The target is a bacterial D-aminoacyl-tRNA deacylase.

Target sequence: MRAFVQRVTQASVAVAKEDYERSIEQGFLIFFGVSAFDTEEDYQFILRKIKSLRIFSDEDGKMNLSLKQVNGEILLVSQFTLYGSVKNNNRPSFTNSANPTMATMYYERLISDLSLDYTVKTGIFGADMKVSLLNDGPVSILIDSKEA

Starting nanobody, numbered sequentially along the chain: QVQLVESGGGSVQAGGSLRLSCAASGSTFSIYFWGWFRQAPGKEREGVAALSTRGGRTYYADSVKGRFTVSLDNAKNTVYLQMNSLKPEDTALYYCAAREGDTPRNKKGAGPLYWGQGTQVTVSA

This is the structural model for those sequences.
Amino acid sequence: MRAFVQRVTQASVAVAKEDYERSIEQGFLIFFGVSAFDTEEDYQFILRKIKSLRIFSDEDGKMNLSLKQVNGEILLVSQFTLYGSVKNNNRPSFTNSANPTMATMYYERLISDLSLDYTVKTGIFGADMKVSLLNDGPVSILIDSKEA
Amino acid sequence: QVQLVESGGGSVQAGGSLRLSCAASGSTFSIYFWGWFRQAPGKEREGVAALSTRGGRTYYADSVKGRFTVSLDNAKNTVYLQMNSLKPEDTALYYCAAREGDTPRNKKGAGPLYWGQGTQVTVSA
Repeated sequence: MRAFVQRVTQASVAVAKEDYERSIEQGFLIFFGVSAFDTEEDYQFILRKIKSLRIFSDEDGKMNLSLKQVNGEILLVSQFTLYGSVKNNNRPSFTNSANPTMATMYYERLISDLSLDYTVKTGIFGADMKVSLLNDGPVSILIDSKEA
Repeated sequence: QVQLVESGGGSVQAGGSLRLSCAASGSTFSIYFWGWFRQAPGKEREGVAALSTRGGRTYYADSVKGRFTVSLDNAKNTVYLQMNSLKPEDTALYYCAAREGDTPRNKKGAGPLYWGQGTQVTVSA
């Protein structure tokens, strides 16, 4: 299971076809992907790591502050292309990505579990999405439950 | 608060059909996500079928594709699961889940995923 976390001063997602837009200020833009082989252990690892990341600068300029400590928001976007492979071809292969029902189940759970502690805004699962962000740093962290 | 009431579970012989219903009440906004999930004894809960009104998308588990159909009656605020060609391995407690939407520019963030109580489906050989 993969969460690609970017530290942002602002981020937004728009789906023009649906007249849909969500935005955050300071916080995380998270691209979330589910593999075909993911289990409950993978989910709990991803959830725990998102909640425990310390990547915001303290008064001494060290990355010691959590999302909660800065009252940051989450923009959570489903992204099966995190499992895109170009190992054998320049055209990506997605054979290791979960089926849409499995991916939707974990995505909806992650929204619910994060919403207990954070303001969570979302894209539209499976839609063509326009995502904009200002990466602050830059800071980009790939959380991969299979690389633990 | 959204409340979900499932119905239509029961016992059937293999090859039979059942139609599950899930009616939602108490929503402030339109429901945009509907999901059917199931849990067999000693197994983890799995997604069976899902429907999103955002883009009119439907999703099926590979194990039920071609046999099950999810549909929505917006006027009744009710999602259905038509289950055909039932197999003993379809025996499970079936749950409905839903998330209500908001205005396109709402800034308060996502609400909870609501769950029904579940309805038992038993398929005998």

All structures and effects on binding described here are computed estimates, and none has been tested by experiment.

The first variant, K107W, ranks far worse than the starting design. Lys107, in the nanobody's CDR3, only grazes the target's Lys121, and with tryptophan there the binder can no longer be placed reliably on the target. A large, rigid ring may be hard to accommodate where a flexible, charged chain was, but so slight a contact does not explain so large a loss. The starting design remains the current lead.

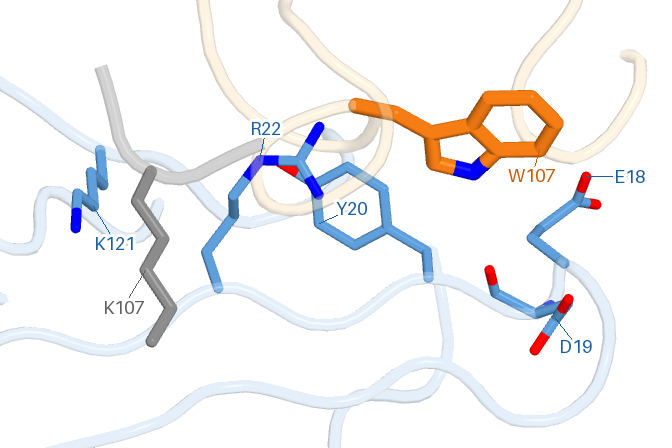
K107W laid onto the earlier design's pose near target Tyr20, Arg22 and Lys121, with the old side chain in gray, the new one in orange and target residues in blue. These views use one predicted model apiece and draw its polar contacts as dashes; the description keeps to bonds found in a majority of the models.

Combining F33L with K107A gives a large predicted loss. Phe33, in CDR1, rests against Thr104 and Glu108 on a target helix, while Lys107 has only its glancing contact with the target's Lys121. After both edits, the binding geometry is uncertain. Leucine may cover the helix less well than a flat aromatic ring, or the lysine may matter more than it appears to. The pair cannot separate these possibilities.

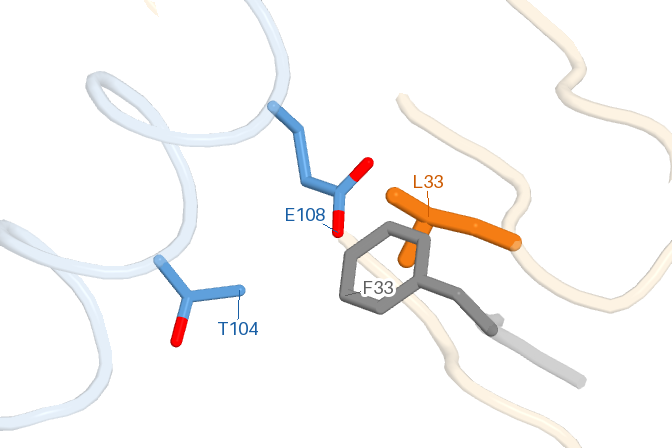
F33L beside target Thr104 and Glu108.

With K108Y and L113I, both in CDR3, predicted affinity falls sharply. In the lead, the binder's Lys108 brushes target Thr119, and the backbone of Leu113 hydrogen-bonds to target Ser112. The variant has no dependable docked position. Isoleucine branches closer to the backbone than leucine, which could disturb that hydrogen bond, but the bulky tyrosine could equally be responsible.

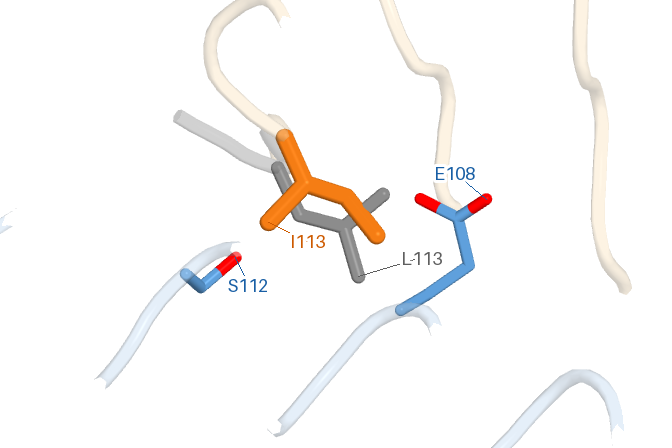
L113I laid onto the earlier design's pose, with target Glu108 and Ser112.

The CDR3 pair R105Q and A110I ranks worse than the current lead. Arg105 has no persistent contact with the target, whereas Ala110 forms a backbone-to-backbone hydrogen bond with Val120 on a target strand. The edited binder does not settle into a clear binding mode. Such a bond requires the main chains to approach closely, so the larger side chain at 110 is a plausible suspect, though this variant alone cannot establish that.

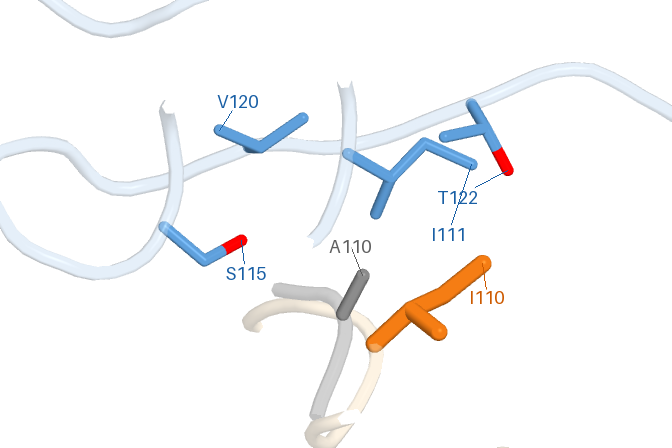
A110I among target Ile111, Ser115, Val120 and Thr122.

A variant carrying F33N and R54Q is expected to be a much weaker binder. Phe33 lies against target Thr104 and Glu108. Arg54, in CDR2, lies against target Ile124 but also sits close to the like charge of target Arg22. Glutamine removes that charge, yet the modelled complex becomes unreliable. Any relief from repulsion may be outweighed by replacing the Phe33 ring with a small polar group, although neither edit is isolated.

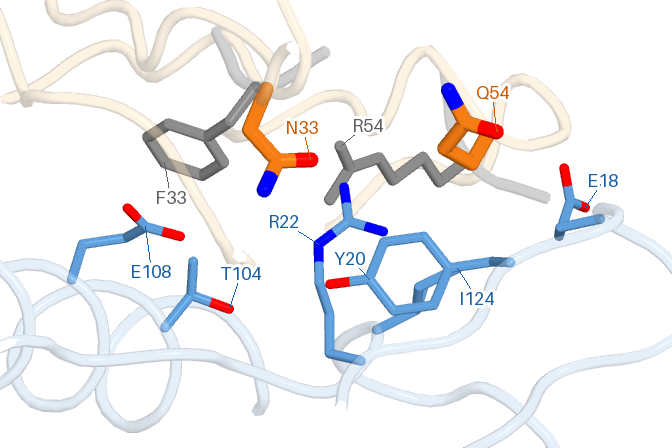
R54Q and F33N laid onto the earlier design's pose, with target residues including Arg22, Thr104, Glu108 and Ile124.

When D102T and R105Y are made together in CDR3, the modelled interface deteriorates greatly. Asp102 forms a salt bridge with the target's Arg22, while Arg105 makes no regular contact. Threonine is neutral and cannot preserve the charge pair, and no convincing bound arrangement emerges. Loss of the salt bridge is the natural inference, but the tyrosine may contribute by altering the loop.

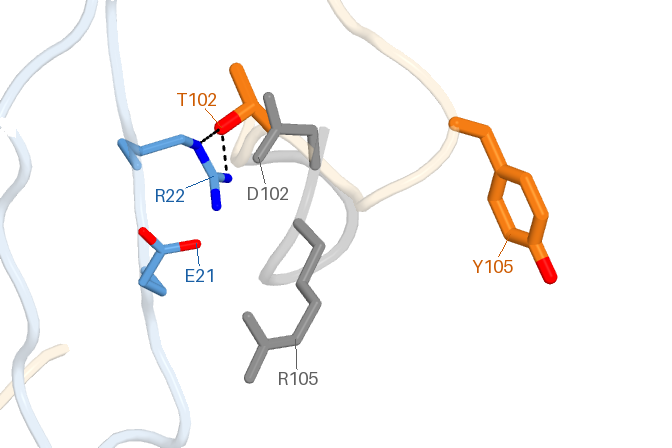
D102T and R105Y, with target Glu21 and Arg22.

Next come K107F and K108D, which together rank far worse. These binder lysines make only light contact, Lys107 with target Lys121 and Lys108 with target Thr119, yet the variant's placement is uncertain. The edits remove positive charge and add an acid and a ring, which could change the loop's shape or electrostatics. Every variant so far that replaces Lys107 has fared badly, for reasons its contacts do not reveal.

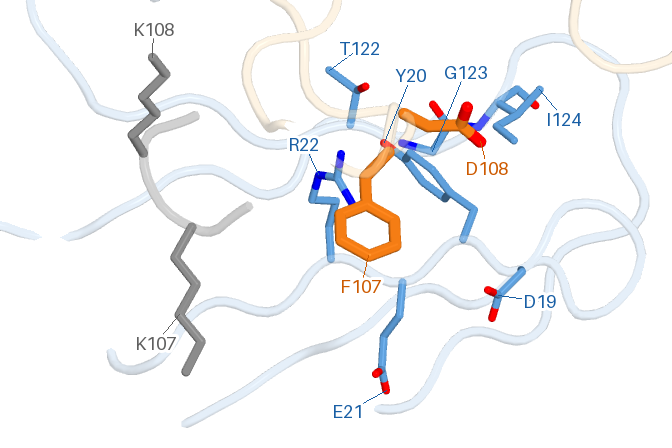
K107F and K108D laid onto the earlier design's pose, near target Asp19 to Arg22 and Thr122 to Ile124.

On its own, A110I produces a predicted loss. The alanine's backbone hydrogen bond to target Val120 again gives way to a poorly defined complex, so this edit is enough to do harm without R105Q. Isoleucine retains the backbone groups needed for the bond, but its branched side chain probably crowds the approach. A backbone contact can thus still depend on side-chain size.

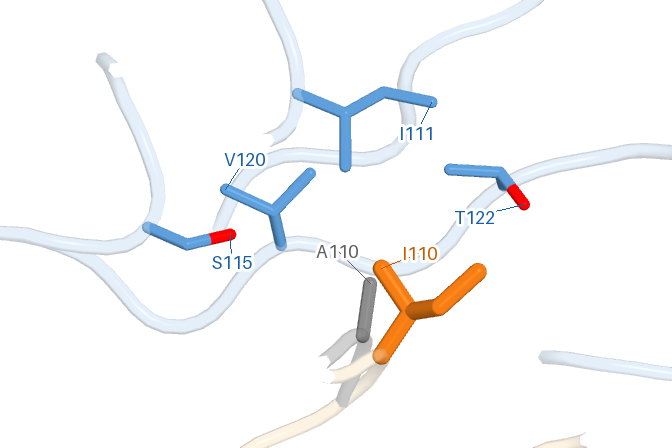
A110I alone, with target Ile111, Ser115, Val120 and Thr122.

The CDR1 edit I31Y ranks better than the starting design. Neither the isoleucine nor the tyrosine makes a lasting contact with the target, so the contacts do not explain the gain. An indirect effect on the loop's conformation is possible. The edit is carried forward, and this variant becomes the current lead.

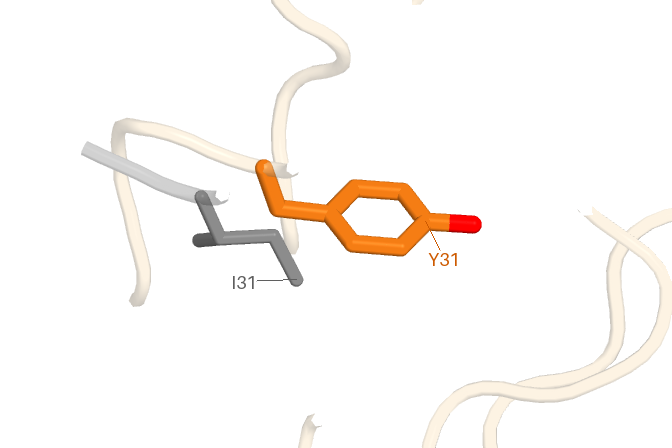
I31Y, with no target residue close enough to be drawn.

Predicted affinity falls with R99F. In the lead, Arg99 of CDR3 forms a salt bridge with target Glu108, hydrogen-bonds to that residue's backbone and to Ser112, and leans on Ile111. Phenylalanine lies against target Glu108 and Arg109 instead, and the binder adopts a different pose. Arginine offers a long hydrocarbon stem and a charged, hydrogen-bonding tip, and this part of the helix appears to reward both. The ring supplies only the packing, and Arg99 is retained.

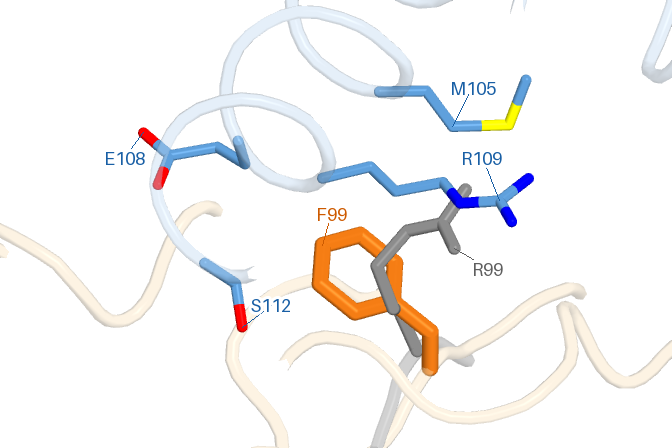
R99F with the old binder laid onto the new pose, beside target Met105, Glu108, Arg109 and Ser112.

Pairing R54I with K108G brings a large predicted gain. In the current lead, Arg54 lies against target Tyr20 and Ile124, close to the positive charge of Arg22. Ile54 keeps the Tyr20 and Ile124 contacts, adds one with target Glu18, and removes the like-charge pairing. In CDR3, the binder's Lys108 skims target Arg22 and Lys121, whereas Gly108 skims only Lys121. Elsewhere, the backbone of framework Gly47 gains a hydrogen bond to target Thr101, those from the binder's Tyr60 and Ala61 to Thr101 disappear, and Phe33 loses its contact with target Thr104.

Both edits take positive charge away from a positive patch of the target, which plausibly helps. Neutralizing these positions was not sufficient in the earlier variants containing R54Q, K108Y or K108D, so the partner edits or the particular replacements must also matter. Isoleucine suits a nonpolar surface, and glycine may let the loop turn more easily. The credit cannot be divided, and both edits enter the current lead.

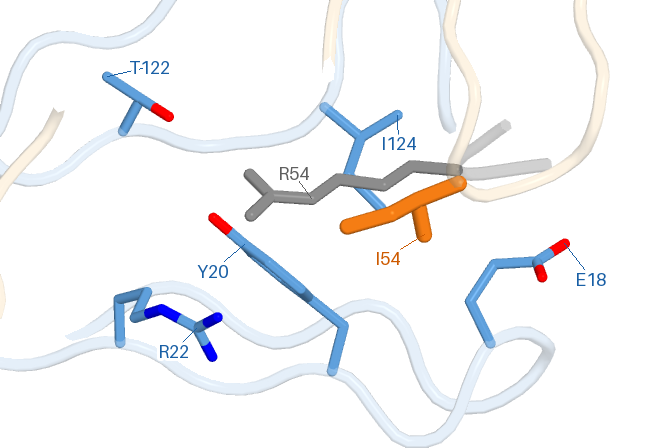
R54I among target Glu18, Tyr20, Arg22, Thr122 and Ile124.

With Y59H in CDR2, the ranking is essentially unchanged. Tyr59 sits against target Pro100 and Phe125 and hydrogen-bonds to the Phe125 backbone. Histidine preserves the ring contacts but not the hydrogen bond. Meanwhile, Phe33 regains target Thr104, and Arg99 trades packing against target Glu108 for hydrogen bonds to that residue's backbone and to Ser112. These changes may offset one another, and the ring seems to matter more than the hydroxyl. The lead keeps Tyr59.

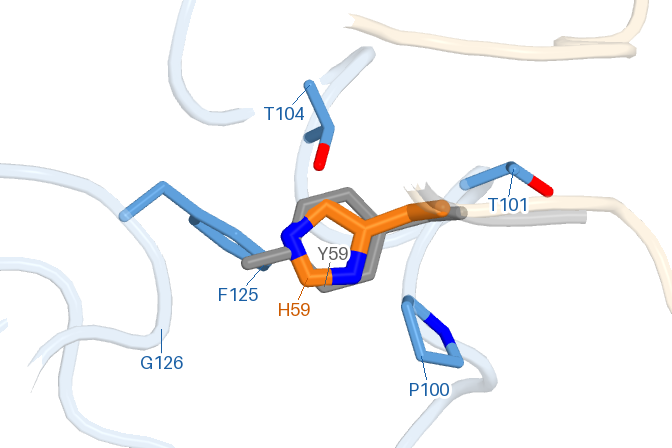
Y59H with target Pro100, Thr101, Thr104, Phe125 and Gly126.

The single edit D102W is expected to make a far weaker binder. It removes the salt bridge between Asp102 and target Arg22, and the complex can no longer be modelled with confidence. Tryptophan can stack against arginine in some settings, but it shows no sign of compensating here. Along with the D102T variant, this suggests a need for a compact, negatively charged side chain, although the added bulk may also hurt.

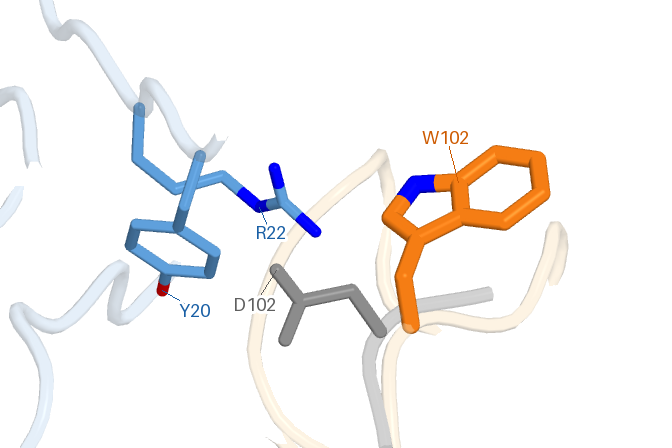
D102W beside target Tyr20 and Arg22.

For S52D together with N106F, the predicted loss is large. Ser52, in CDR2, has marginal contact with target Ile124, and Asn106, in CDR3, has similarly faint contact with target Thr119. How the variant would sit on the target is unclear. Aspartate brings a charge next to a nonpolar residue, where shedding water would be costly, and phenylalanine may crowd CDR3. Either or both could account for the result.

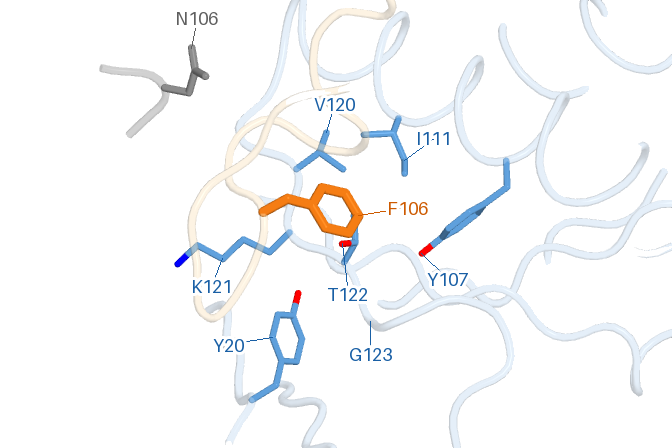
N106F laid onto the earlier design's pose, with target residues including Tyr20, Ile111 and Val120 to Gly123.

The modelled interface improves with S52I. Where the serine only just reaches target Ile124, the isoleucine fits against the ring of target Phe125. The likely benefit is that a larger hydrocarbon side chain covers nonpolar surface that serine leaves open. This also fits the poor result of the variant with aspartate here, without proving its cause. S52I joins the current lead.

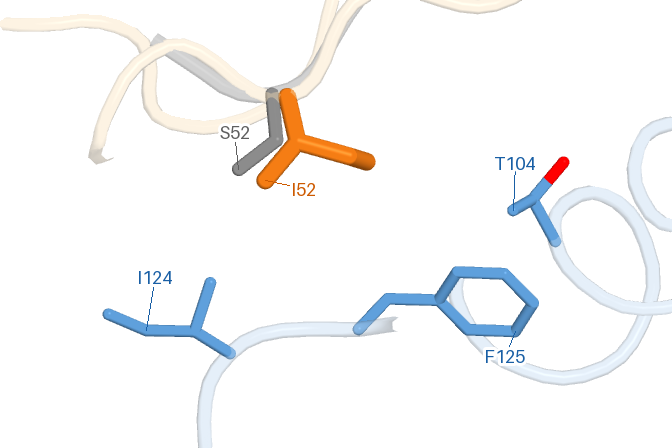
S52I with target Thr104, Ile124 and Phe125.

Making G109K and L113N in CDR3 yields a variant that ranks far worse. The binder's Gly109 lightly touches target Thr119, Val120 and Lys121, whereas the lysine lies against Thr119 alone. Leu113 rests on target Arg109 and hydrogen-bonds through its backbone to Ser112. Asn113 keeps that bond, packs against Ser112 and adds a hydrogen bond to the target's Glu108 backbone, but it loses the Arg109 contact, and the binder shifts position. An added hydrogen bond therefore does not guarantee a predicted gain. Lost leucine packing or lost glycine flexibility may outweigh it, and neither edit is kept.

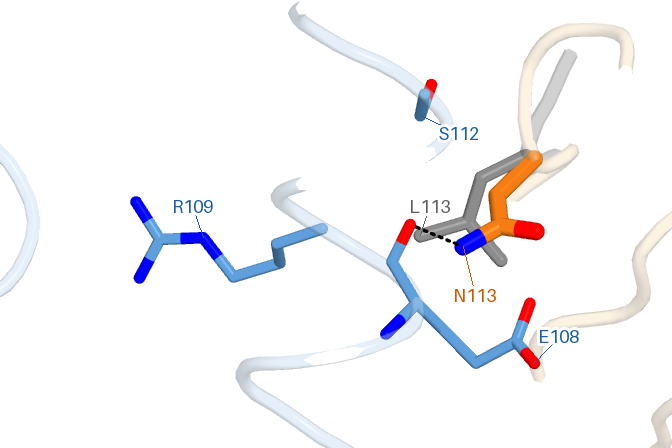
L113N with target Glu108, Arg109 and Ser112.

The best design overall carries I31Y, S52I, R54I and K108G. It ranks far better than the starting nanobody, and its interface is predicted with confidence.

Final sequence: QVQLVESGGGSVQAGGSLRLSCAASGSTFSYYFWGWFRQAPGKEREGVAALITIGGRTYYADSVKGRFTVSLDNAKNTVYLQMNSLKPEDTALYYCAAREGDTPRNKGGAGPLYWGQGTQVTVSA

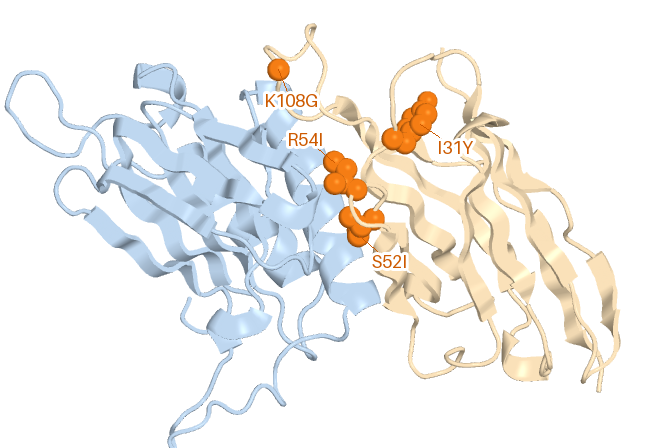
The whole final complex, with the target in pale blue, the binder in pale orange and the side chains that differ from the start as orange spheres.

Against this target, the predictions favor nonpolar CDR2 side chains over the patch formed by Tyr20, Pro100, Ile124 and Phe125. Isoleucine suits binder positions 52 and 54, and position 59 accepts either tyrosine or histidine. Nearby, the binder's Arg57 hydrogen-bonds to the backbone of target Gly126. Complementary charges are favored at the binder's Asp102, facing target Arg22, and at its Arg99, facing target Glu108. Along that same target helix, the binder's Phe33, Phe37 and Leu113 cover Glu108, Met105 and Arg109 respectively, with Leu113 also bonding through its backbone to Ser112. Binder position 110 appears to need a small side chain, so that its backbone can pair with target Val120. Tyr31 is favored for reasons the contacts leave open.

The predictions argue against giving up either salt bridge or adding bulk at binder position 110. With less certainty, since these edits came in pairs, they also argue against shrinking Phe33, replacing Leu113, putting a charge at binder position 52, or keeping positive charge at binder positions 54 and 108 near target Arg22. The lightly contacting CDR3 stretch from 106 to 109 calls for caution: every variant that adds a larger side chain there or replaces Lys107 ranks far worse, while the best design has glycine at both 108 and 109.